# Designing a minibinder for a DUF6591 domain

The site on this DUF6591 domain-containing protein from Paratractidigestivibacter sp. poses a mixed chemical problem. An exposed strand edge offers backbone hydrogen bonds, while the neighboring surface intersperses aromatic and aliphatic side chains with acids and bases. A binder has to cover the nonpolar groups without stranding the charges.

Target sequence: MWESDSLFKVSIESPRELTELTWPTVGPASVVPAPESTMGKTDVNTSDRYCVWIGNTPIKSYSAYVDKLMSAGFNVDYSRSEKWFKAKNAEGYDILAEYLGYDTMYIWVDVPEE

Starting binder, 65 residues: REPFDVYVNIDPDGDEIEVRIRIIPPGDKPNLLTAFFPLDTSDEEVKRKTIAIIRDFIREYLAQQ

Here is the predicted structure of the unmutated complex.
């Protein structure tokens, strides 16, 4: 915890302890390509949202993963920088992918809005 | 009311400190903000300015509701 009050809780990103992770075959995660690395930690896993840290992912592997996301249709209303990617697919799924440093990326997938 | 969850990545890269901020309103999608500071900016000043940016965003977000 970096800062907290009644309006917000602010956390600083730091390395997570990673373990072997099986990419889900159902739910929001199933609409994106599985990352090449199998080392990760799940942050959120609900019917509406999947969020995960994926390790063993140097910056070039992160960039290649973003290329895969775009090739898979995550190229609607996109914004891309060296370390940050946000897009939708045609069905309205939202994705965020960030390179955090330390050979780790963070992936966020939301189902379409109702 | 539930608080906003905020995640901050402080990344000294190249000539600057890049601060990437995810602000998550309760029950809503992330909002992304970026700030840049000179490499010689102190940790205390980076934190103070980043918190100010976050607070200003949240005030504006709530005023637009």
């Amino acid at each position: 915890m970096w800062e907290s009050d009644s309006l917000f809780k602010v956390s600083i990103e730091s390395p997570r302890e990673l373990t072997e992770l099986t990419w889900p075959t159902v739910g929001p995660a199933s609409v994106v390509p599985a990352p090449e690395s199998t080392m990760g930690k799940t942050d959120v896993n609900t019917s509406d949202r999947y969020c995960v840290w994926i390790g063993n992912t140097p910056i070039k592997s992160y960039s290649a993963y973003v290329d895969k996301l775009m090739s898979a249709g995550f190229n609607v209303d996109y914004s891309r920088s060296e370390k940050w990617f946000k897009a939708k697919n045609a069905e309205g799924y939202d994705i965020l992918a960030e390179y955090l440093g330390y050979d780790t990326m963070y992936i966020w997938v939301d189902v379409p809005e109702e | 009311r539930e608080p906003f969850d905020v995640y901050v990545n402080i990344d000294p890269d190249g000539d600057e400190i890049e601060v990437r901020i995810r602000i998550i309103p309760p029950g809503d999608k992330p909002n992304l903000l970026t700030a840049f500071f000179p490499l010689d900016t102190s940790d205390e000043e980076v934190k103070r300015k980043t918190i100010a940016i976050i607070r200003d965003f949240i005030r504006e977000y709530l005023a637009q509701q």

All structures and outcomes here were computed, and no affinity was measured. In the starting model, the binder's first strand paired with the target's edge, its second and third strands crossed the adjacent sheet, and its helix lay against target W2, F8 and V10. Each trial made two binder substitutions in the current lead, initially the starting design, so neither can be judged alone.

## The binder's strands and the target's sheet

In trial 1, what happened to predicted binding with R22E and I24V was that it fell sharply. The variant could not be placed reliably. Binder R22 had formed salt bridges with target E13 and E98 and rested against L96 and Y106, while binder I24 touched target W108. An acid among acids was probably repelled, and valine offered less reach.

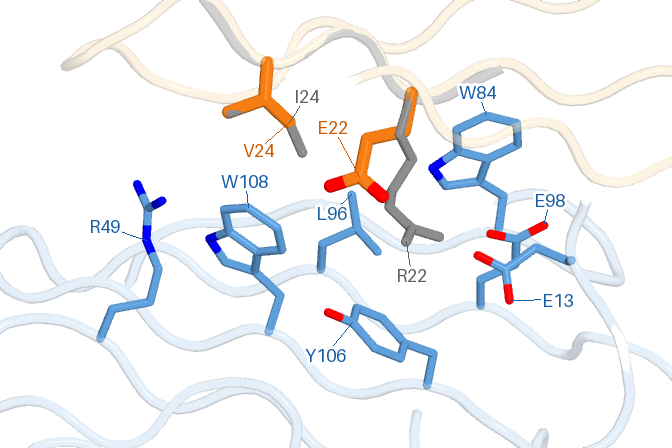
R22E and I24V overlaid on the earlier pose near target E13, E98 and W108, with old side chains gray, new ones orange and target residues blue. The close-ups each come from a single predicted structure, whose polar contacts are dashed; some don't hold up in repeat predictions, and the text doesn't count them.

With N9H and K47I in trial 2, the binder was predicted to bind much less tightly. On the first strand, histidine kept asparagine's hydrogen bond to the target L100 backbone and reached Y102, but lost the bond to E98. On the helix, isoleucine still touched target W2 but could supply neither lysine's hydrogen bond to that backbone nor its salt bridge with E3.

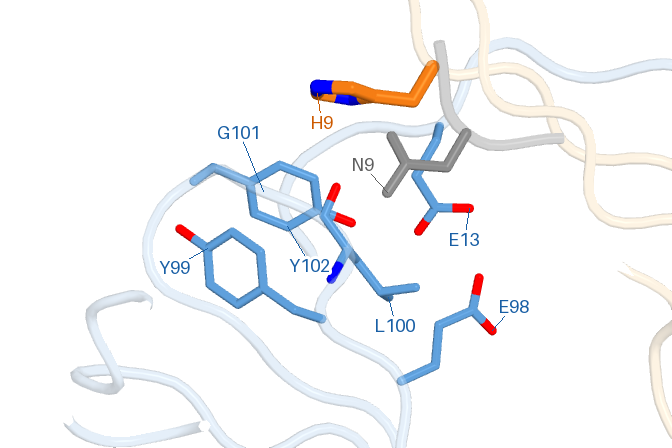
N9H beside target E13, E98, L100 and Y102.

After F4W and Y7L in trial 3, the predicted affinity was lower. Binder W4 kept the backbone pairing and the contact with target F8, and binder L7 touched target E13 as well as S11. These contacts do not explain the decline, although binder N9 lost its bond to target E98 and contacts with target L96 and K86 thinned.

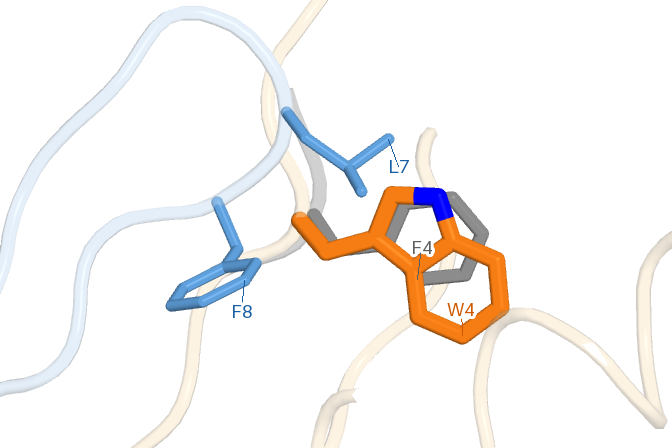
F4W beside target L7 and F8.

In trial 4, Y7F and N9R sent predicted binding steeply down. Phenylalanine still lay against target S11 and added E13. Arginine, however, touched only target Y102, abandoning asparagine's hydrogen bonds to E98 and L100, which suggests that a short polar group fitted that spot better.

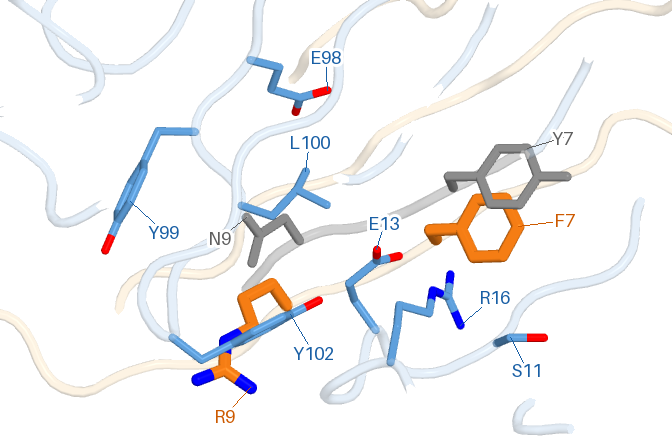
Y7F and N9R near target S11, E13, E98, L100 and Y102.

## The strand edge and its nonpolar flanks

With V8F and L32F in trial 5, the modelled binding was far weaker, and no dependable arrangement emerged. Binder V8 had nestled against target W2 and I12 within the paired strand, and binder L32 against target W84, K86 and L96. Either ring may have been too bulky.

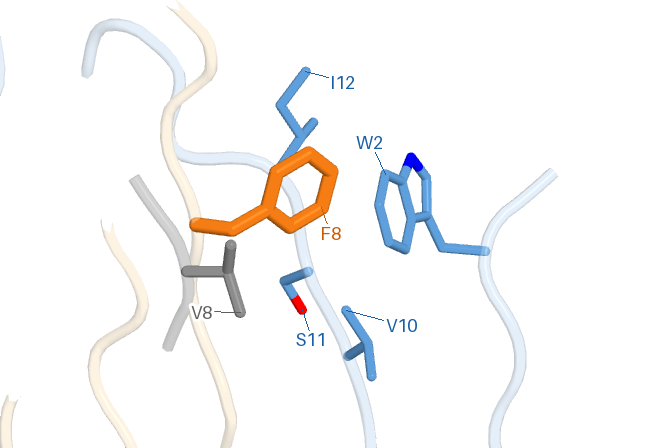
V8F beside target W2, V10, S11 and I12.

After V6I and L32I in trial 6, the predicted affinity was higher. Binder I6 preserved the backbone pairing and extended its contact from target V10 to F8. On the third strand, I32 retained target W84 and L96 but released K86, which now hydrogen-bonded to the backbone of binder P30. These small adjustments plausibly improved the fit, even though binder N9 lost its bond to target E98. Both were carried forward in the current lead.

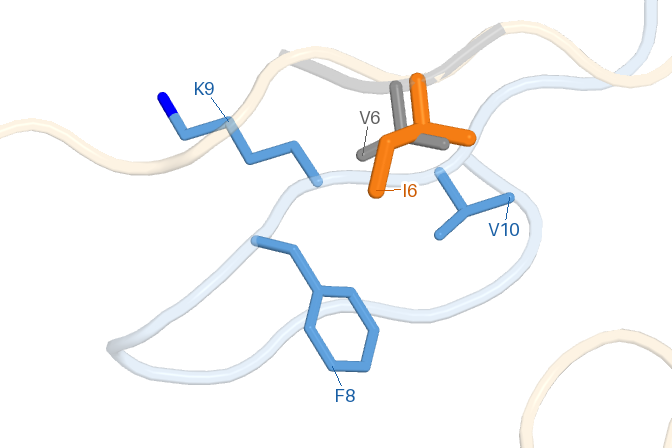
V6I beside target F8, K9 and V10.

In trial 7, what happened to predicted binding with V8Y and N9V was that it went down. Tyrosine kept the pairing and spread onto target V10 and S11, but binder I10 lost target W2, and binder K47 lost its polar links to W2 and E3, perhaps through crowding. Valine also gave up the hydrogen bond to target L100.

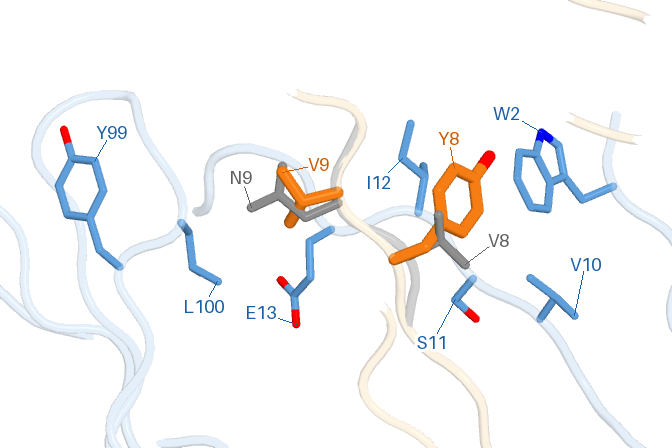
V8Y and N9V near target W2, V10, I12, E13 and L100.

With I6W and R22H in trial 8, the binder was expected to bind far less tightly, and its position became uncertain. Tryptophan may have overfilled the space by target F8 and V10. Histidine, short and mostly neutral, was unlikely to reproduce arginine's bridges to target E13 and E98.

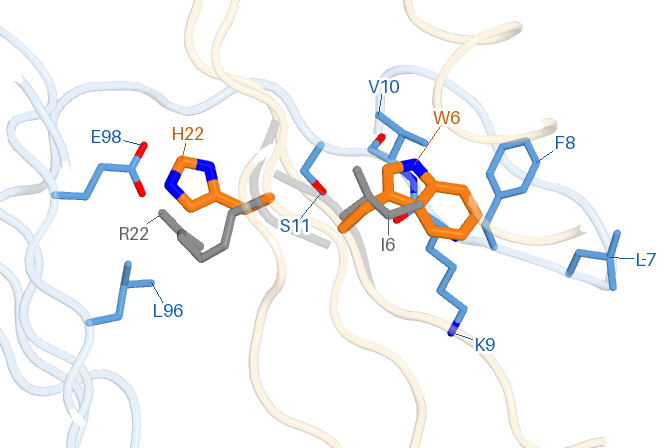
I6W and R22H overlaid on the earlier pose near target F8, V10, L96 and E98.

## The charged rim and the paired strand

After R20K and K29E in trial 9, the predicted affinity was much lower, with no trustworthy model of the complex. Binder R20, on the second strand, had hydrogen-bonded to the target Y99 backbone, which lysine might not reach. Binder K29, in a loop, had paired with target D94 and E113, where glutamate would probably be repelled despite the nearby K88.

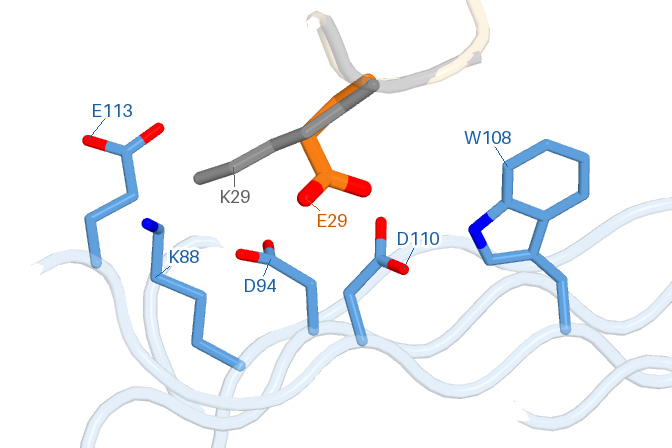
K29E overlaid on the earlier pose near target K88, D94, D110 and E113.

In trial 10, I10K and R55E brought a large drop in predicted binding. On the first strand, lysine lost isoleucine's contact with target W2 and found no lasting partner. On the helix, glutamate still touched target F8 but replaced a salt bridge to D5 with a like charge. Both charges may have been poorly suited to these surroundings.

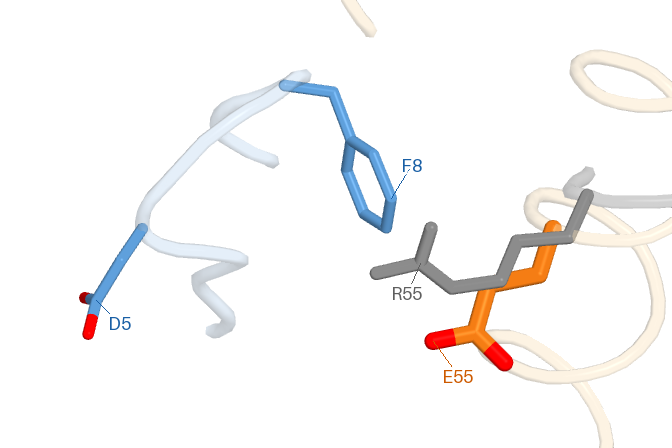
R55E beside target D5 and F8.

With I6V and Y7D in trial 11, the binder was predicted to bind about as tightly, and the current lead stood. Valine gave up target F8, which binder I54 picked up, and aspartate only grazed target S11. The backbone pairing at position 6 survived, so neither larger side chain seemed essential.

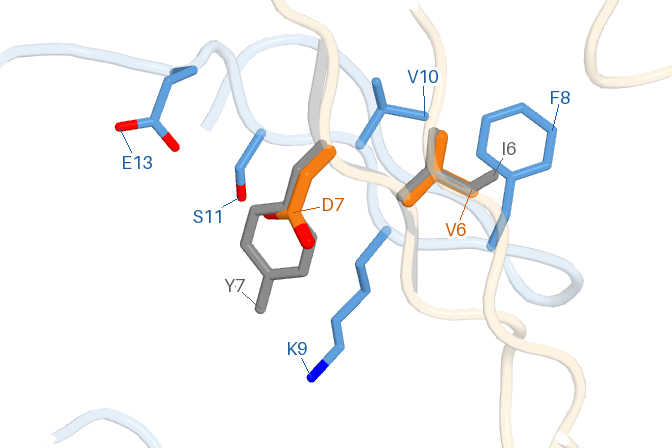
I6V and Y7D near target F8, V10, S11 and E13.

After R22K and N31H in trial 12, the computed affinity was far lower, and the binding geometry was unresolved. Binder N31, on the third strand, had no persistent target contact, which casts suspicion on position 22. Lysine kept the charge but lacked the broad guanidinium group that had spanned target E13 and E98. An effect of histidine on the binder's fold could not be excluded.

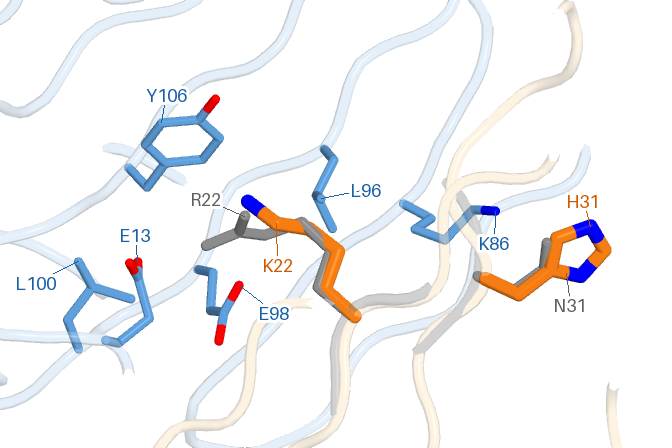
R22K and N31H overlaid on the earlier pose near target E13, K86, E98 and Y106.

## The helix and the outer contacts

In trial 13, what happened to predicted binding with K47Y and I54L was that it dropped steeply. Binder K47 had engaged target W2 and E3, and binder I54 had touched target V10. Neither replacement held a stable contact, suggesting that the helix no longer sat closely against this patch.

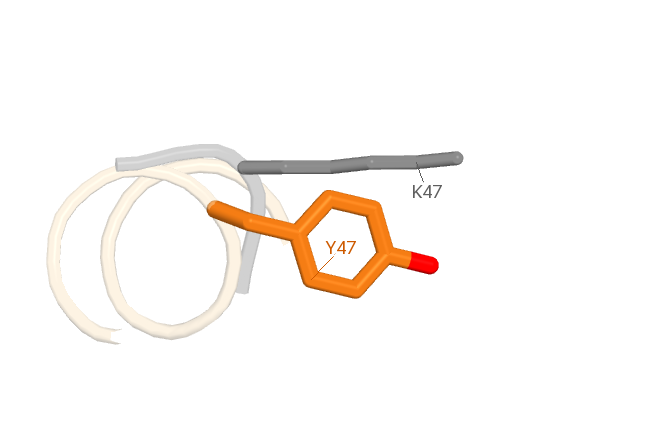
K47Y, with the old binder overlaid on the new pose and no target residue close enough to draw.

With P3W and K29R in trial 14, the modelled binding was essentially unchanged, and neither was kept. Near the binder's N-terminus, tryptophan traded target F8 for L7 and K9. Arginine retained the bridges to target D94 and E113, added one to D110 and hydrogen-bonded to the V111 backbone. Such exposed polar contacts may gain little in competition with water.

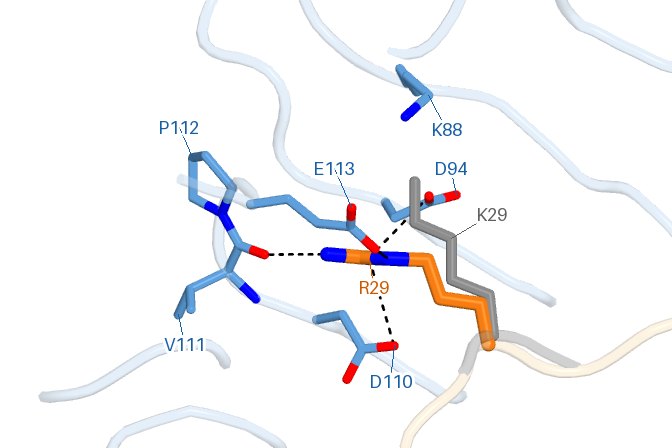
K29R near target D94, D110, V111 and E113.

After Y7W and R55V in trial 15, the predicted affinity was higher. Tyrosine had touched only target S11, whereas the broader indole also covered I12, E13 and R16, a plausible source of the gain. Valine kept the contact with target F8 without the bridge to D5, so that bridge was dispensable in this combination. Both substitutions joined the current lead.

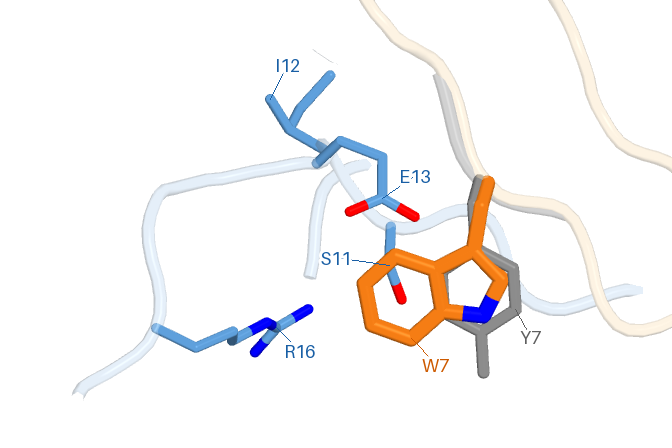
Y7W beside target S11, I12, E13 and R16.

In trial 16, W7H and I32L cut predicted binding sharply. Histidine hydrogen-bonded to target S11 but surrendered tryptophan's wider coverage. Leucine touched target K86 again, and the bond between K86 and the binder P30 backbone disappeared. Either loss could have contributed.

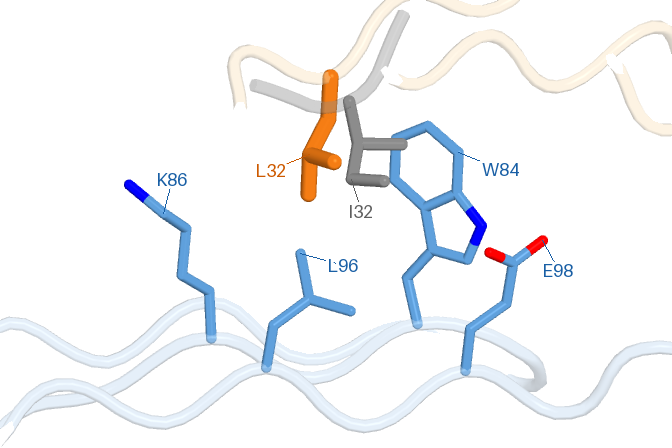
I32L beside target W84, K86, L96 and E98.

With E18R and K47R in trial 17, the binder was predicted to bind much less tightly and had no well-defined placement. Binder E18, on the second strand, had only brushed target K83, but arginine there might be repelled by it. At position 47, arginine may have fitted less well than lysine against target W2.

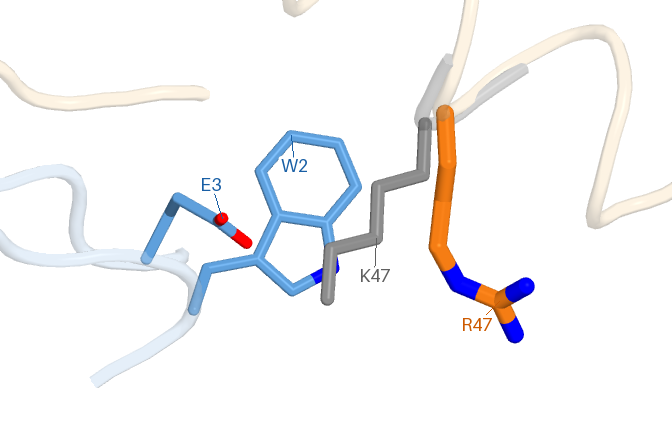
K47R overlaid on the earlier pose near target W2 and E3.

## The whole interface

The best design came from trial 15 and carried V6I, Y7W, L32I and R55V. Its interface was modelled with confidence, and its predicted binding was far stronger than that of the starting design.

Final binder: REPFDIWVNIDPDGDEIEVRIRIIPPGDKPNILTAFFPLDTSDEEVKRKTIAIIVDFIREYLAQQ

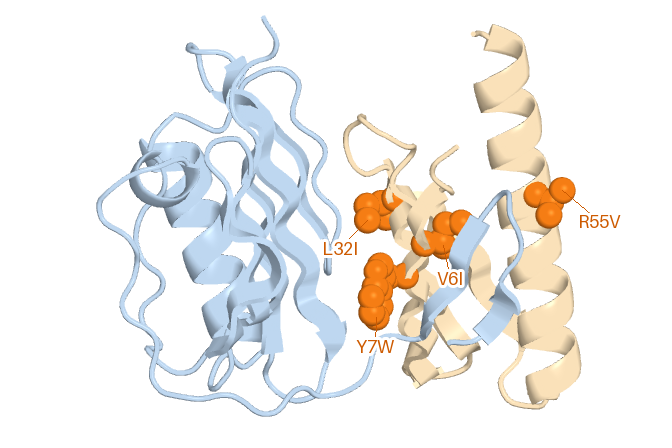
The final complex, with the target pale blue, the binder pale orange and side chains that differ from the start as orange spheres.

The predictions favored backbone pairing between binder positions 4, 6 and 8 and target L7, K9, S11 and E13. Around that pairing, they favored compact aliphatic side chains at binder positions 6, 8, 10 and 54 against target W2, F8, V10 and I12, and at position 32 against W84 and L96. Tryptophan suited position 7, lying across target S11, I12, E13 and R16, and valine was acceptable at 55.

The favored polar residues were binder R22 between target E13 and E98, binder N9 and R20 at the target L100 and Y99 backbone, binder K47 at target W2, and lysine or arginine at position 29 near target D94 and E113. Every variant replacing N9, R22 or K47 fared worse, though always alongside another substitution. With the same caveat, the predictions argued against aromatic rings at 6, 8 and 32, lysine at 10, and acids at 22, 29 and 55.